# A minibinder against basal cell adhesion molecule

The target is the Ig-like V-type domain of human basal cell adhesion molecule.

Target sequence: PEATEVSPNKGTLSVMEDSAQEIATCNSRNGNPAPKITWYRNGQRLEVPVEMNPEGYMTSRTVREASGLLSLTSTLYLRLRKDDRDASFHCAAHYSLPEGRHGRLDSPTFH

Starting binder sequence: SDGEIVARRGNRVAFYRREGEEVDIYVRSIDEKGNEILDEFSFENLSLEEIRRKAREVLEFLSQ

All structures here, and all calls of stronger, weaker or unchanged binding, are computed rather than measured.

## Binder strand 4 and its surroundings

Round 1. The variant carrying Leu38 to Glu, Arg56 to Glu and Val58 to Ile is predicted to bind more tightly than the starting binder. Binder position 38, on strand 4, keeps its backbone hydrogen bond with target Thr62. On the binder's helix, position 56 makes no steady contact before or after, while Ile58 just brushes target Met52. Binder Ser42 eases off target Val50. These contacts do not explain the gain, and no single substitution can claim it. All three enter the template, the best design so far, on which each new round builds.

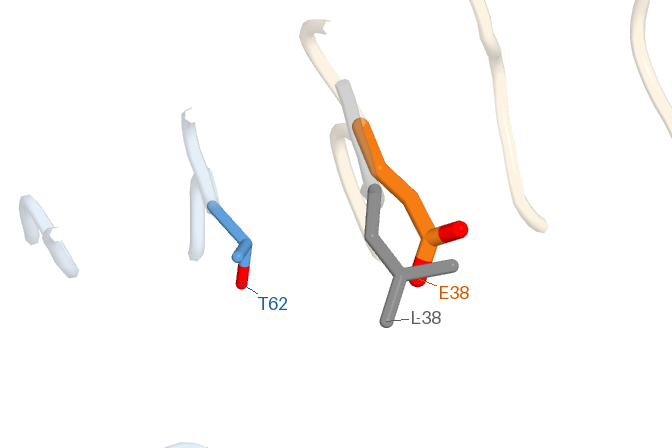
Leu38 to Glu beside target Thr62, with the old side chain in gray, the new one in orange and target residues in blue. Only one of the repeated predictions is pictured each time, with dashes for its possible hydrogen bonds; a bond that most other predictions lack is treated as absent in the text.

Round 2. If Glu38 to Leu goes ahead, the template is expected to remain the better binder. The backbone bond to target Thr62 survives, but binder Glu36 stops resting against target Arg64, while binder Phe61 picks up target Tyr57. This isolated reversal suggests that Glu38 contributes, perhaps because a negative charge suits a target strand bearing Arg61 and Arg64. Glu38 stays.

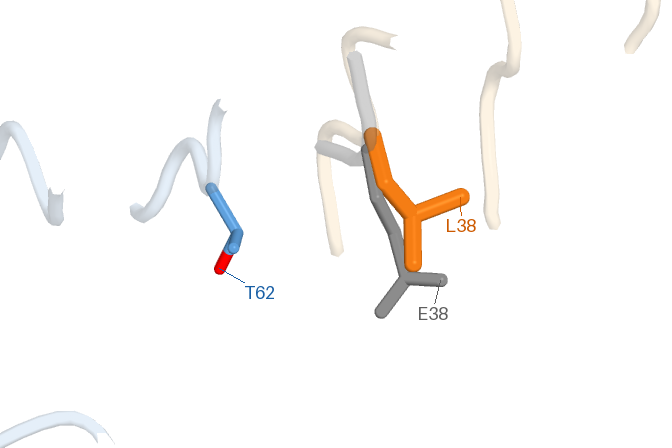
Glu38 to Leu, with target Thr62.

Round 3. Asn35 to Asp, Ile37 to Tyr and Phe41 to Tyr: a predicted regression from the template. Binder Asp35 keeps target Glu65, loses target Val63 and hydrogen-bonds to the backbone of target Ala66. Binder Tyr37 spans target Arg61 and Val63, while binder Tyr41 holds target Met52 but loses Val50. Binder Glu36 and Phe61 lose their packing against target Arg64 and Thr59, respectively. An acid next to target Glu65 may be repelled, but the effects cannot be separated. None is kept.

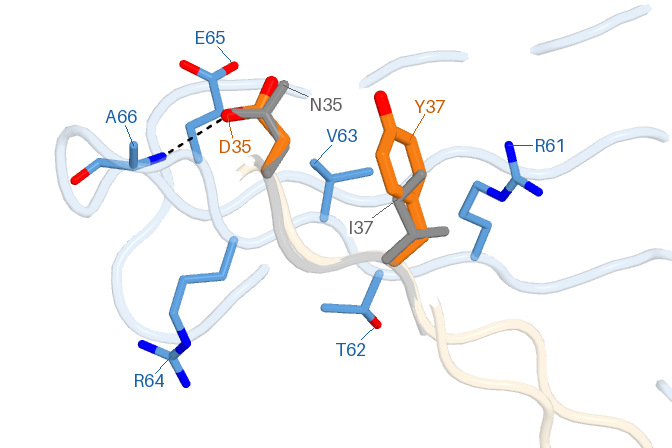
Asn35 to Asp and Ile37 to Tyr, along target Arg61 through Ala66.

Round 4. Arg28 to His is evaluated for its effect on binding, and the computed call is neutral. Neither side chain at this strand 3 position steadily touches the target. Elsewhere, binder Glu40 gains target Lys36 and binder Phe43 trades target Glu51 for Val50, while contacts with target Glu65 and Thr59 lapse. The template keeps Arg28.

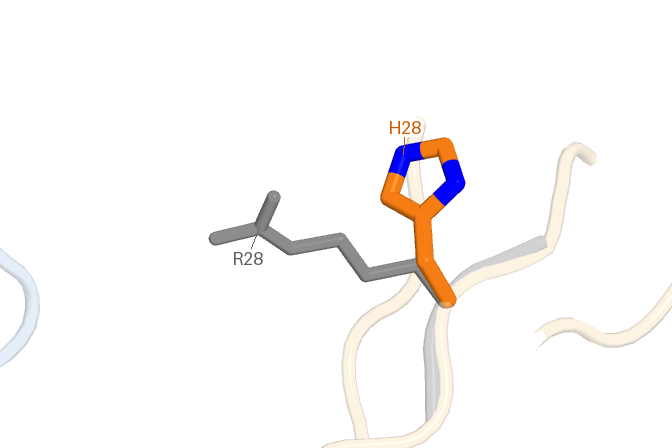
Arg28 to His, with the old binder laid onto the new pose and no target residue near enough to draw.

Round 5. Ile5 to Pro, Asp24 to Asn and Glu38 to Leu are under evaluation, and the resulting binder is modelled as about as tight as the template. Binder positions 5, in a loop, and 24, on strand 3, stay clear of the target. Leu38 retains the backbone bond to target Thr62, and binder Ile37 gains target Val63 as binder Phe61 loses target Thr59. The cost of Leu38 thus seems to depend on context. The template stands.

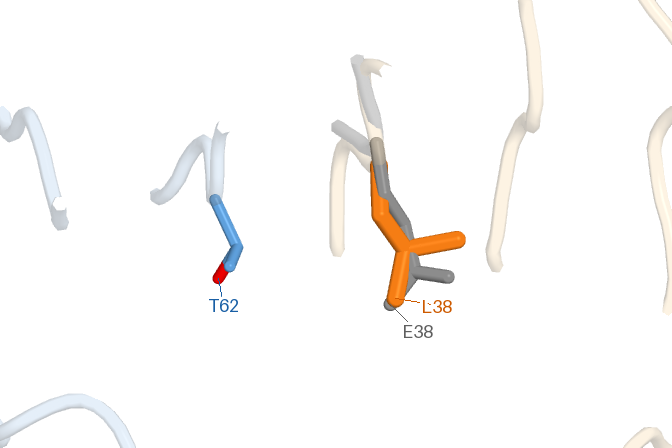
Glu38 to Leu, shown next to target Thr62.

## Around target Val50, Glu51 and Met52

Round 6. Relative to the template, Ser42 to Thr with Phe61 to Lys is predicted to disfavor complex formation. In the template, binder Ser42 grazes target Val50 and Glu51, and binder Phe61 lies against target Met52, Thr59 and Tyr77. The variant cannot be placed reliably, so its contacts are unknown. Replacing an aromatic ring with a charge plausibly spoils that largely nonpolar packing, though Thr42 may share the blame. Both are dropped.

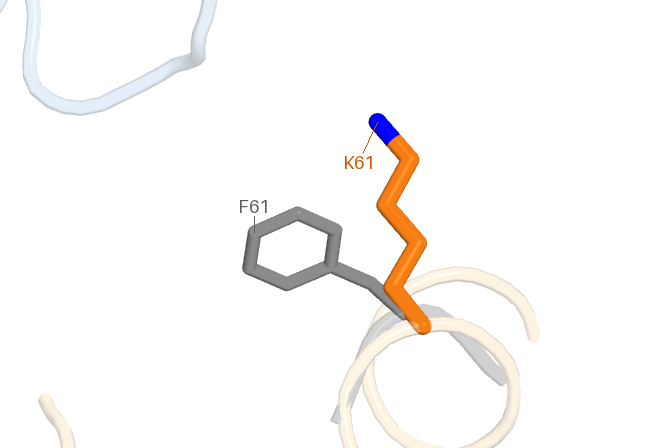
Phe61 to Lys, with the old binder overlaid on the new pose and no target residue within drawing range.

Round 7. The Ser42 to Val variant is predicted to bind far less tightly than the template. Serine's light touch on target Val50 and Glu51 gives way to a complex with no dependable arrangement. Valine, like threonine, branches right beside the backbone, so a small, unbranched side chain may fit best here. Ser42 stays.

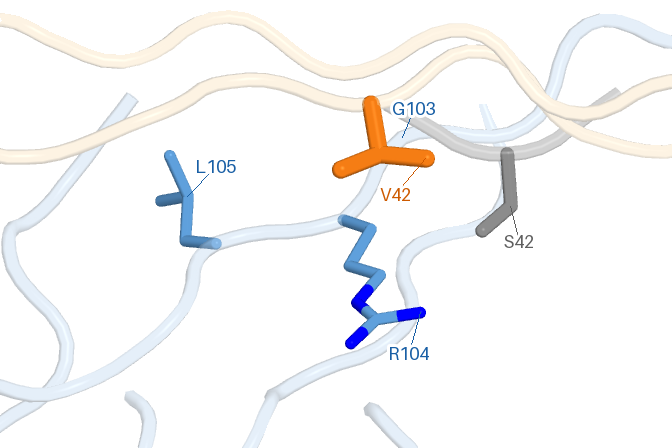
Ser42 to Val, with the old binder laid onto the new pose and target Gly103, Arg104 and Leu105 drawn.

Round 8. If Glu22 to Lys goes ahead, the template is expected to be outperformed. This strand 3 position makes no lasting contact with either side chain, so direct contacts do not explain the gain. Charges act at a distance, however, and the reversal may ease the approach to an acidic target residue such as Glu51. Lys22 joins the template.

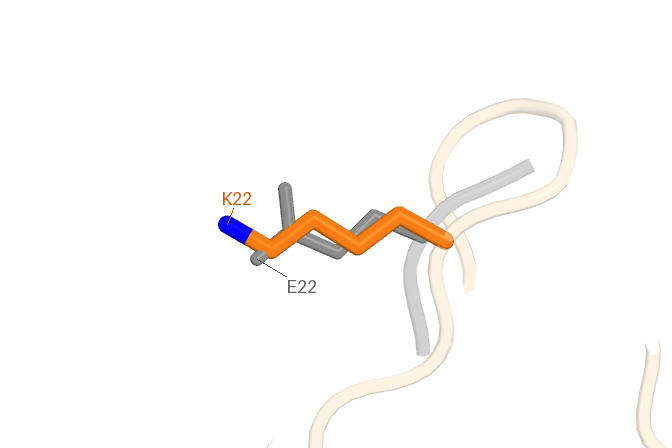
Glu22 to Lys, with no target residue close enough to show.

Round 9. Phe43 to Val and Ile58 to Tyr: a computed step back from the template. Binder Phe43 leans on target Glu51, which the shorter valine hardly reaches. Binder Tyr58 settles against target Met52, while binder Phe61 loses target Met52 and Thr59, perhaps displaced by the new ring. Binder Lys22 forms a salt bridge with target Glu51 and binder Ser42 closes on target Val50 and Glu51, apparently without making up the difference. Neither substitution is kept.

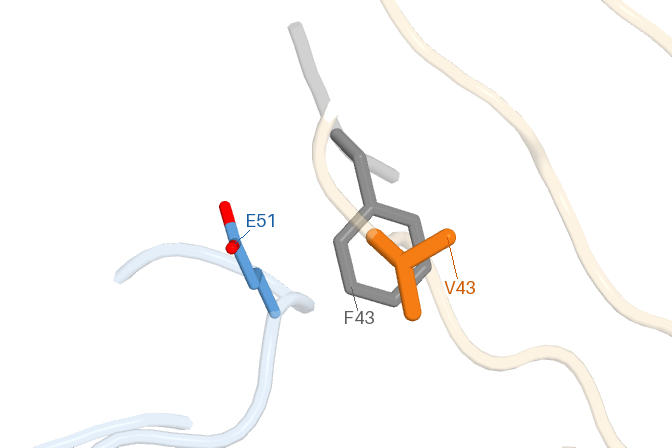
Phe43 to Val, with target Glu51.

Round 10. Glu44 to Lys is evaluated, and the predicted effect on binding is neutral. Neither residue at this strand 4 position holds a contact with the target. A salt bridge appears between binder Lys54 and target Glu51 with no evident benefit, and the template is unchanged.

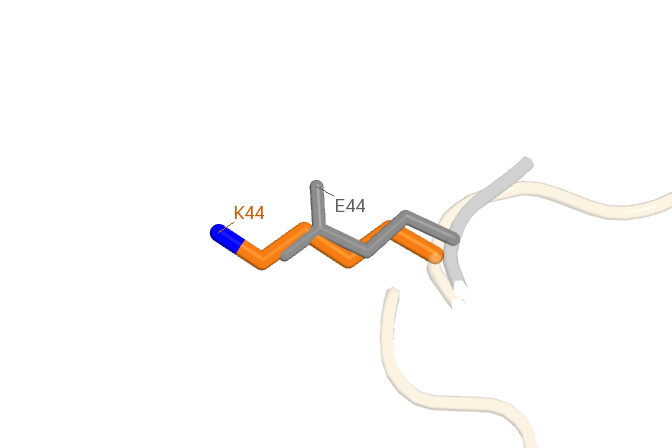
Glu44 to Lys, with no target residue near enough to draw.

Round 11. With Ile5 to Pro and Glu44 to Lys under evaluation, the resulting binder is predicted to be about as tight as the template. Both positions remain out of steady contact. Binder Glu36 loses its packing and salt bridge with target Arg64, which suggests that this side-chain pairing is dispensable here. Neither substitution is carried forward.

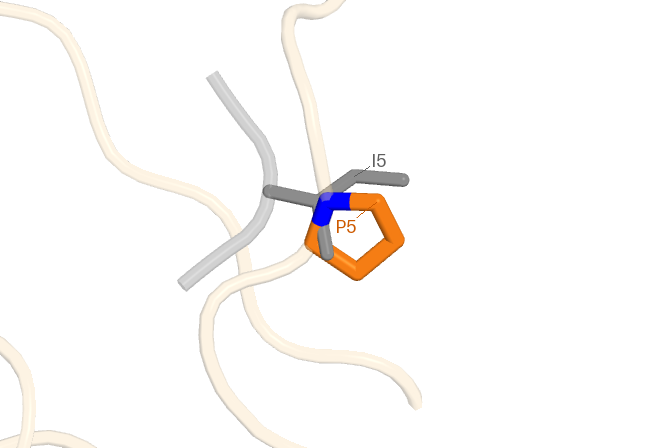
Ile5 to Pro, with no target residue in drawing range.

## Along the target strand from Thr59 to Glu65

Round 12. Relative to the template, Ile37 to Gln with Phe41 to Ile is predicted to disfavor complex formation strongly. In the template, binder Ile37 lies against target Arg61 and binder Phe41 against target Met52; the variant has no trustworthy placement. Either the added polarity at 37 or the lost ring at 41 could be responsible. Both are discarded.

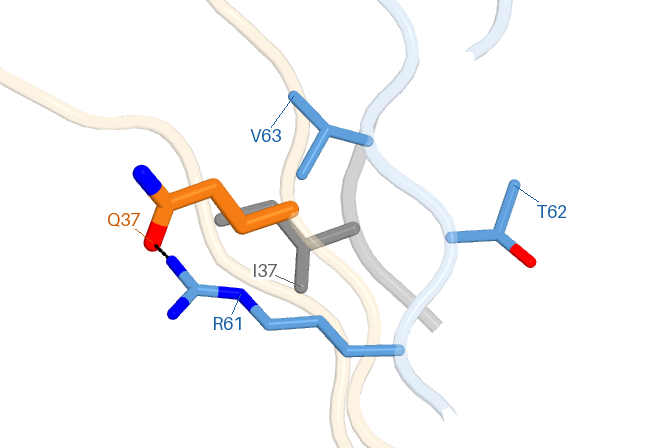
Ile37 to Gln, with target Arg61, Thr62 and Val63.

Round 13. The Ile37 to Ser variant is predicted to bind far less tightly than the template. Again no reliable pose emerges, and this time position 37 alone is changed. Isoleucine probably supplies a nonpolar surface for the hydrocarbon stem of target Arg61, which a small, polar serine cannot cover. Ile37 stays.

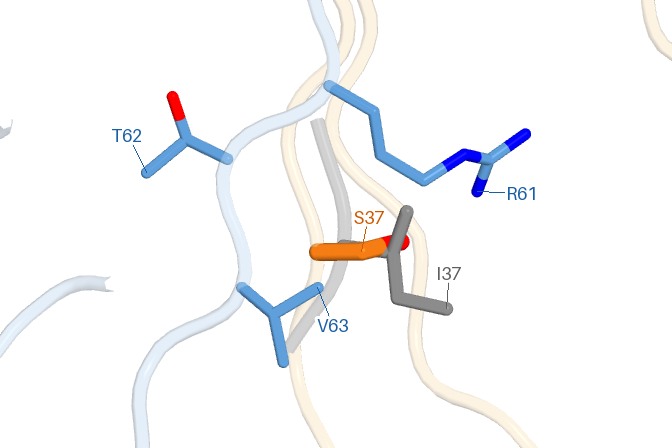
Ile37 to Ser, shown with target Arg61, Thr62 and Val63.

Round 14. If Asp2 to Ser, Glu38 to Leu and Ser42 to Val go ahead, the template is expected to be the better binder. Binder position 2 stays off the target, Leu38 keeps the backbone bond to target Thr62, and Val42 presses on target Val50. Binder Asn35 gains a hydrogen bond to the backbone of target Ala66 and binder Ile37 reaches target Val63, but binder Glu36 loses its side-chain hold on target Arg64. Val42 can therefore be accommodated in a defined complex, though the contacts do not show why this differs from round 7. The template stands.

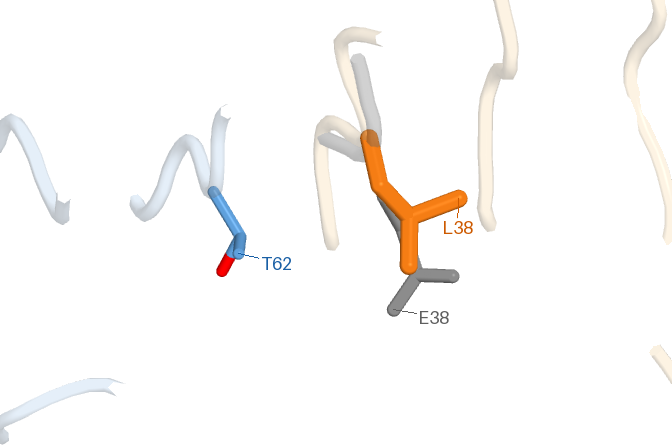
Glu38 to Leu, drawn with target Thr62.

## Charged positions across the binder's sheet

Round 15. Asp24 to His and Glu44 to Lys: a predicted improvement on the template. The pose shifts, and binder Lys44 and Lys22 both come to rest on target Glu51, with Lys22 forming a salt bridge. Binder Phe41 gains target Thr59, binder Phe43 leaves target Glu51, and binder Phe61 leaves target Met52 and Thr59. Position 24 has no steady contact before or after, yet Lys44 alone is neutral in round 10, so His24 appears to matter, by itself or together with Lys44. Removing the aspartate may free the lysines to engage the target. Both substitutions join the template.

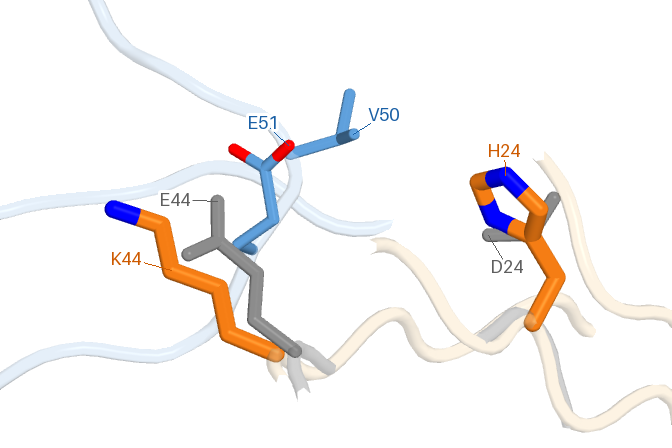
Glu44 to Lys and Asp24 to His, with target Val50 and Glu51 and the old binder laid onto the new pose.

Round 16. Lys22 to Phe, Asn35 to Asp and Glu38 to Leu are evaluated, and the computed call is strongly unfavorable. The template has Lys22 paired with target Glu51, Asn35 against target Val63 and Glu65, and Glu38 bonded to the backbone of target Thr62; the variant finds no convincing pose. Phenylalanine cannot form a salt bridge and Asp35 may repel target Glu65, but no cause is isolated. None is kept.

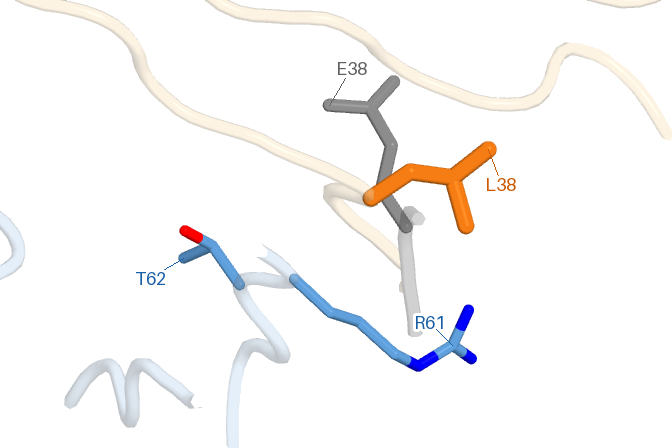
Glu38 to Leu, with target Arg61 and Thr62.

Round 17. Glu36 to Ile, Ile37 to Asn and Asp39 to Gln are under evaluation, and the resulting binder is modelled as far looser than the template. Its position on the target is uncertain. The substitutions remove the acids that pair with target Arg64 and Arg61, along with the nonpolar side chain covering target Arg61 and Val63. Given round 13, losing Ile37 might be enough, so the acids' share is unknown. All three are dropped.

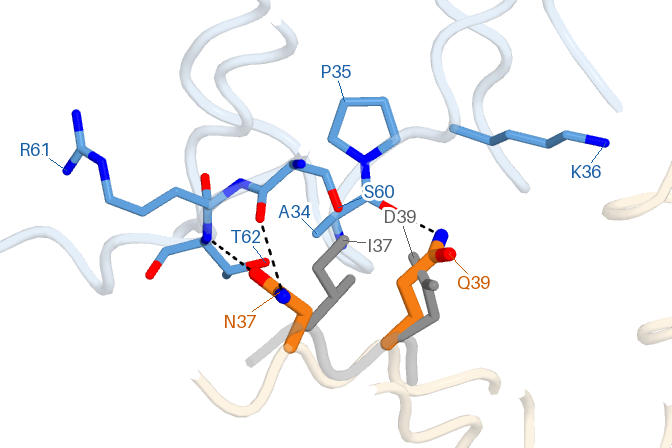
Ile37 to Asn and Asp39 to Gln, with the old binder laid onto the new pose and target residues including Lys36, Ser60, Arg61 and Thr62.

Round 18. Relative to the template, Arg17 to Glu with Glu38 to Leu is predicted to leave complex formation about unaffected. Binder position 17, on strand 2, stays out of contact, and Leu38 preserves the backbone bond to target Thr62. On the helix, binder Glu57 and Ile58 meet target Met16 as binder Phe61 leaves target Leu13. The template is retained.

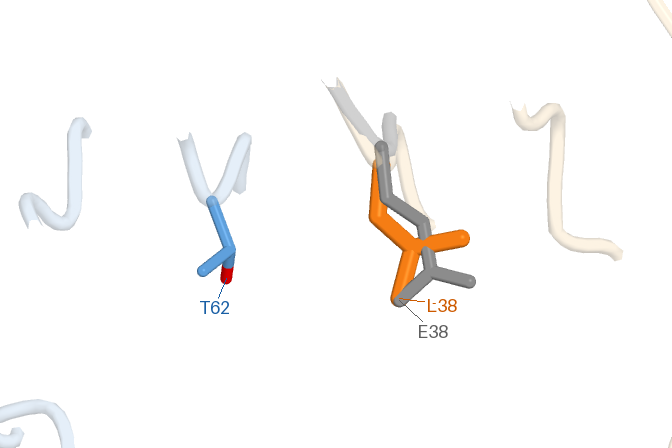
Glu38 to Leu, alongside target Thr62.

## The whole interface

The best design is the template from round 15, predicted to bind far better than the starting binder, with moderate confidence in the modelled interface. It carries Glu22 to Lys, Asp24 to His, Leu38 to Glu, Glu44 to Lys, Arg56 to Glu and Val58 to Ile.

Final binder sequence: SDGEIVARRGNRVAFYRREGEKVHIYVRSIDEKGNEIEDEFSFKNLSLEEIRRKAEEILEFLSQ

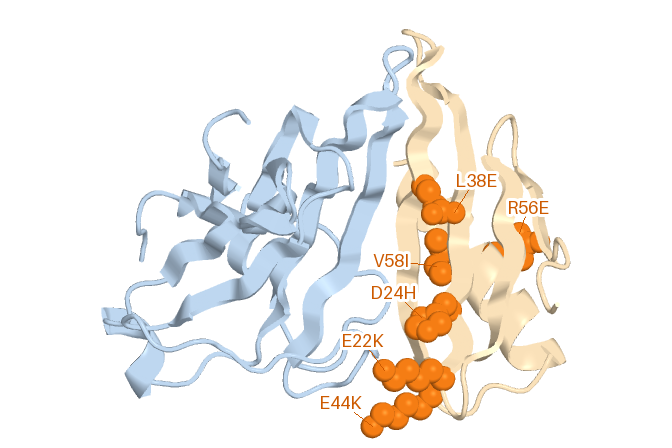
The whole final complex, with the target in pale blue, the binder in pale orange and side chains that differ from the start as orange spheres.

The predictions favor a binder that pairs strand to strand with this target, through backbone hydrogen bonds from binder positions 36, 38 and 40 to target Arg64, Thr62 and Ser60. Along that strand they favor nonpolar Ile37 against target Arg61 and Val63, flanked by binder Glu36 and Asp39 facing the target's arginines. Neutral Asn35 sits against target Val63 and Glu65. Glutamate is the safer choice at binder position 38, although leucine is tolerated in some combinations.

Farther along, the favored design places aromatic Phe41 and Phe43 on target Met52, with small Ser42 touching target Val50 and bonding to the backbone of target Met52. Binder Phe61 adds a nonpolar contact with target Leu13. Near target Glu51, the predictions favor fewer acids and more positive charge on the binder: Lys22, and Lys44 when accompanied by His24.

They argue most clearly against serine at binder position 37 and valine at 42, each tested alone. On the weaker evidence of combined substitutions, they also discourage other polar residues at 37, an acid at 35, removing the charges at 22, 36 and 39, and replacing the phenylalanines at 41, 43 and 61.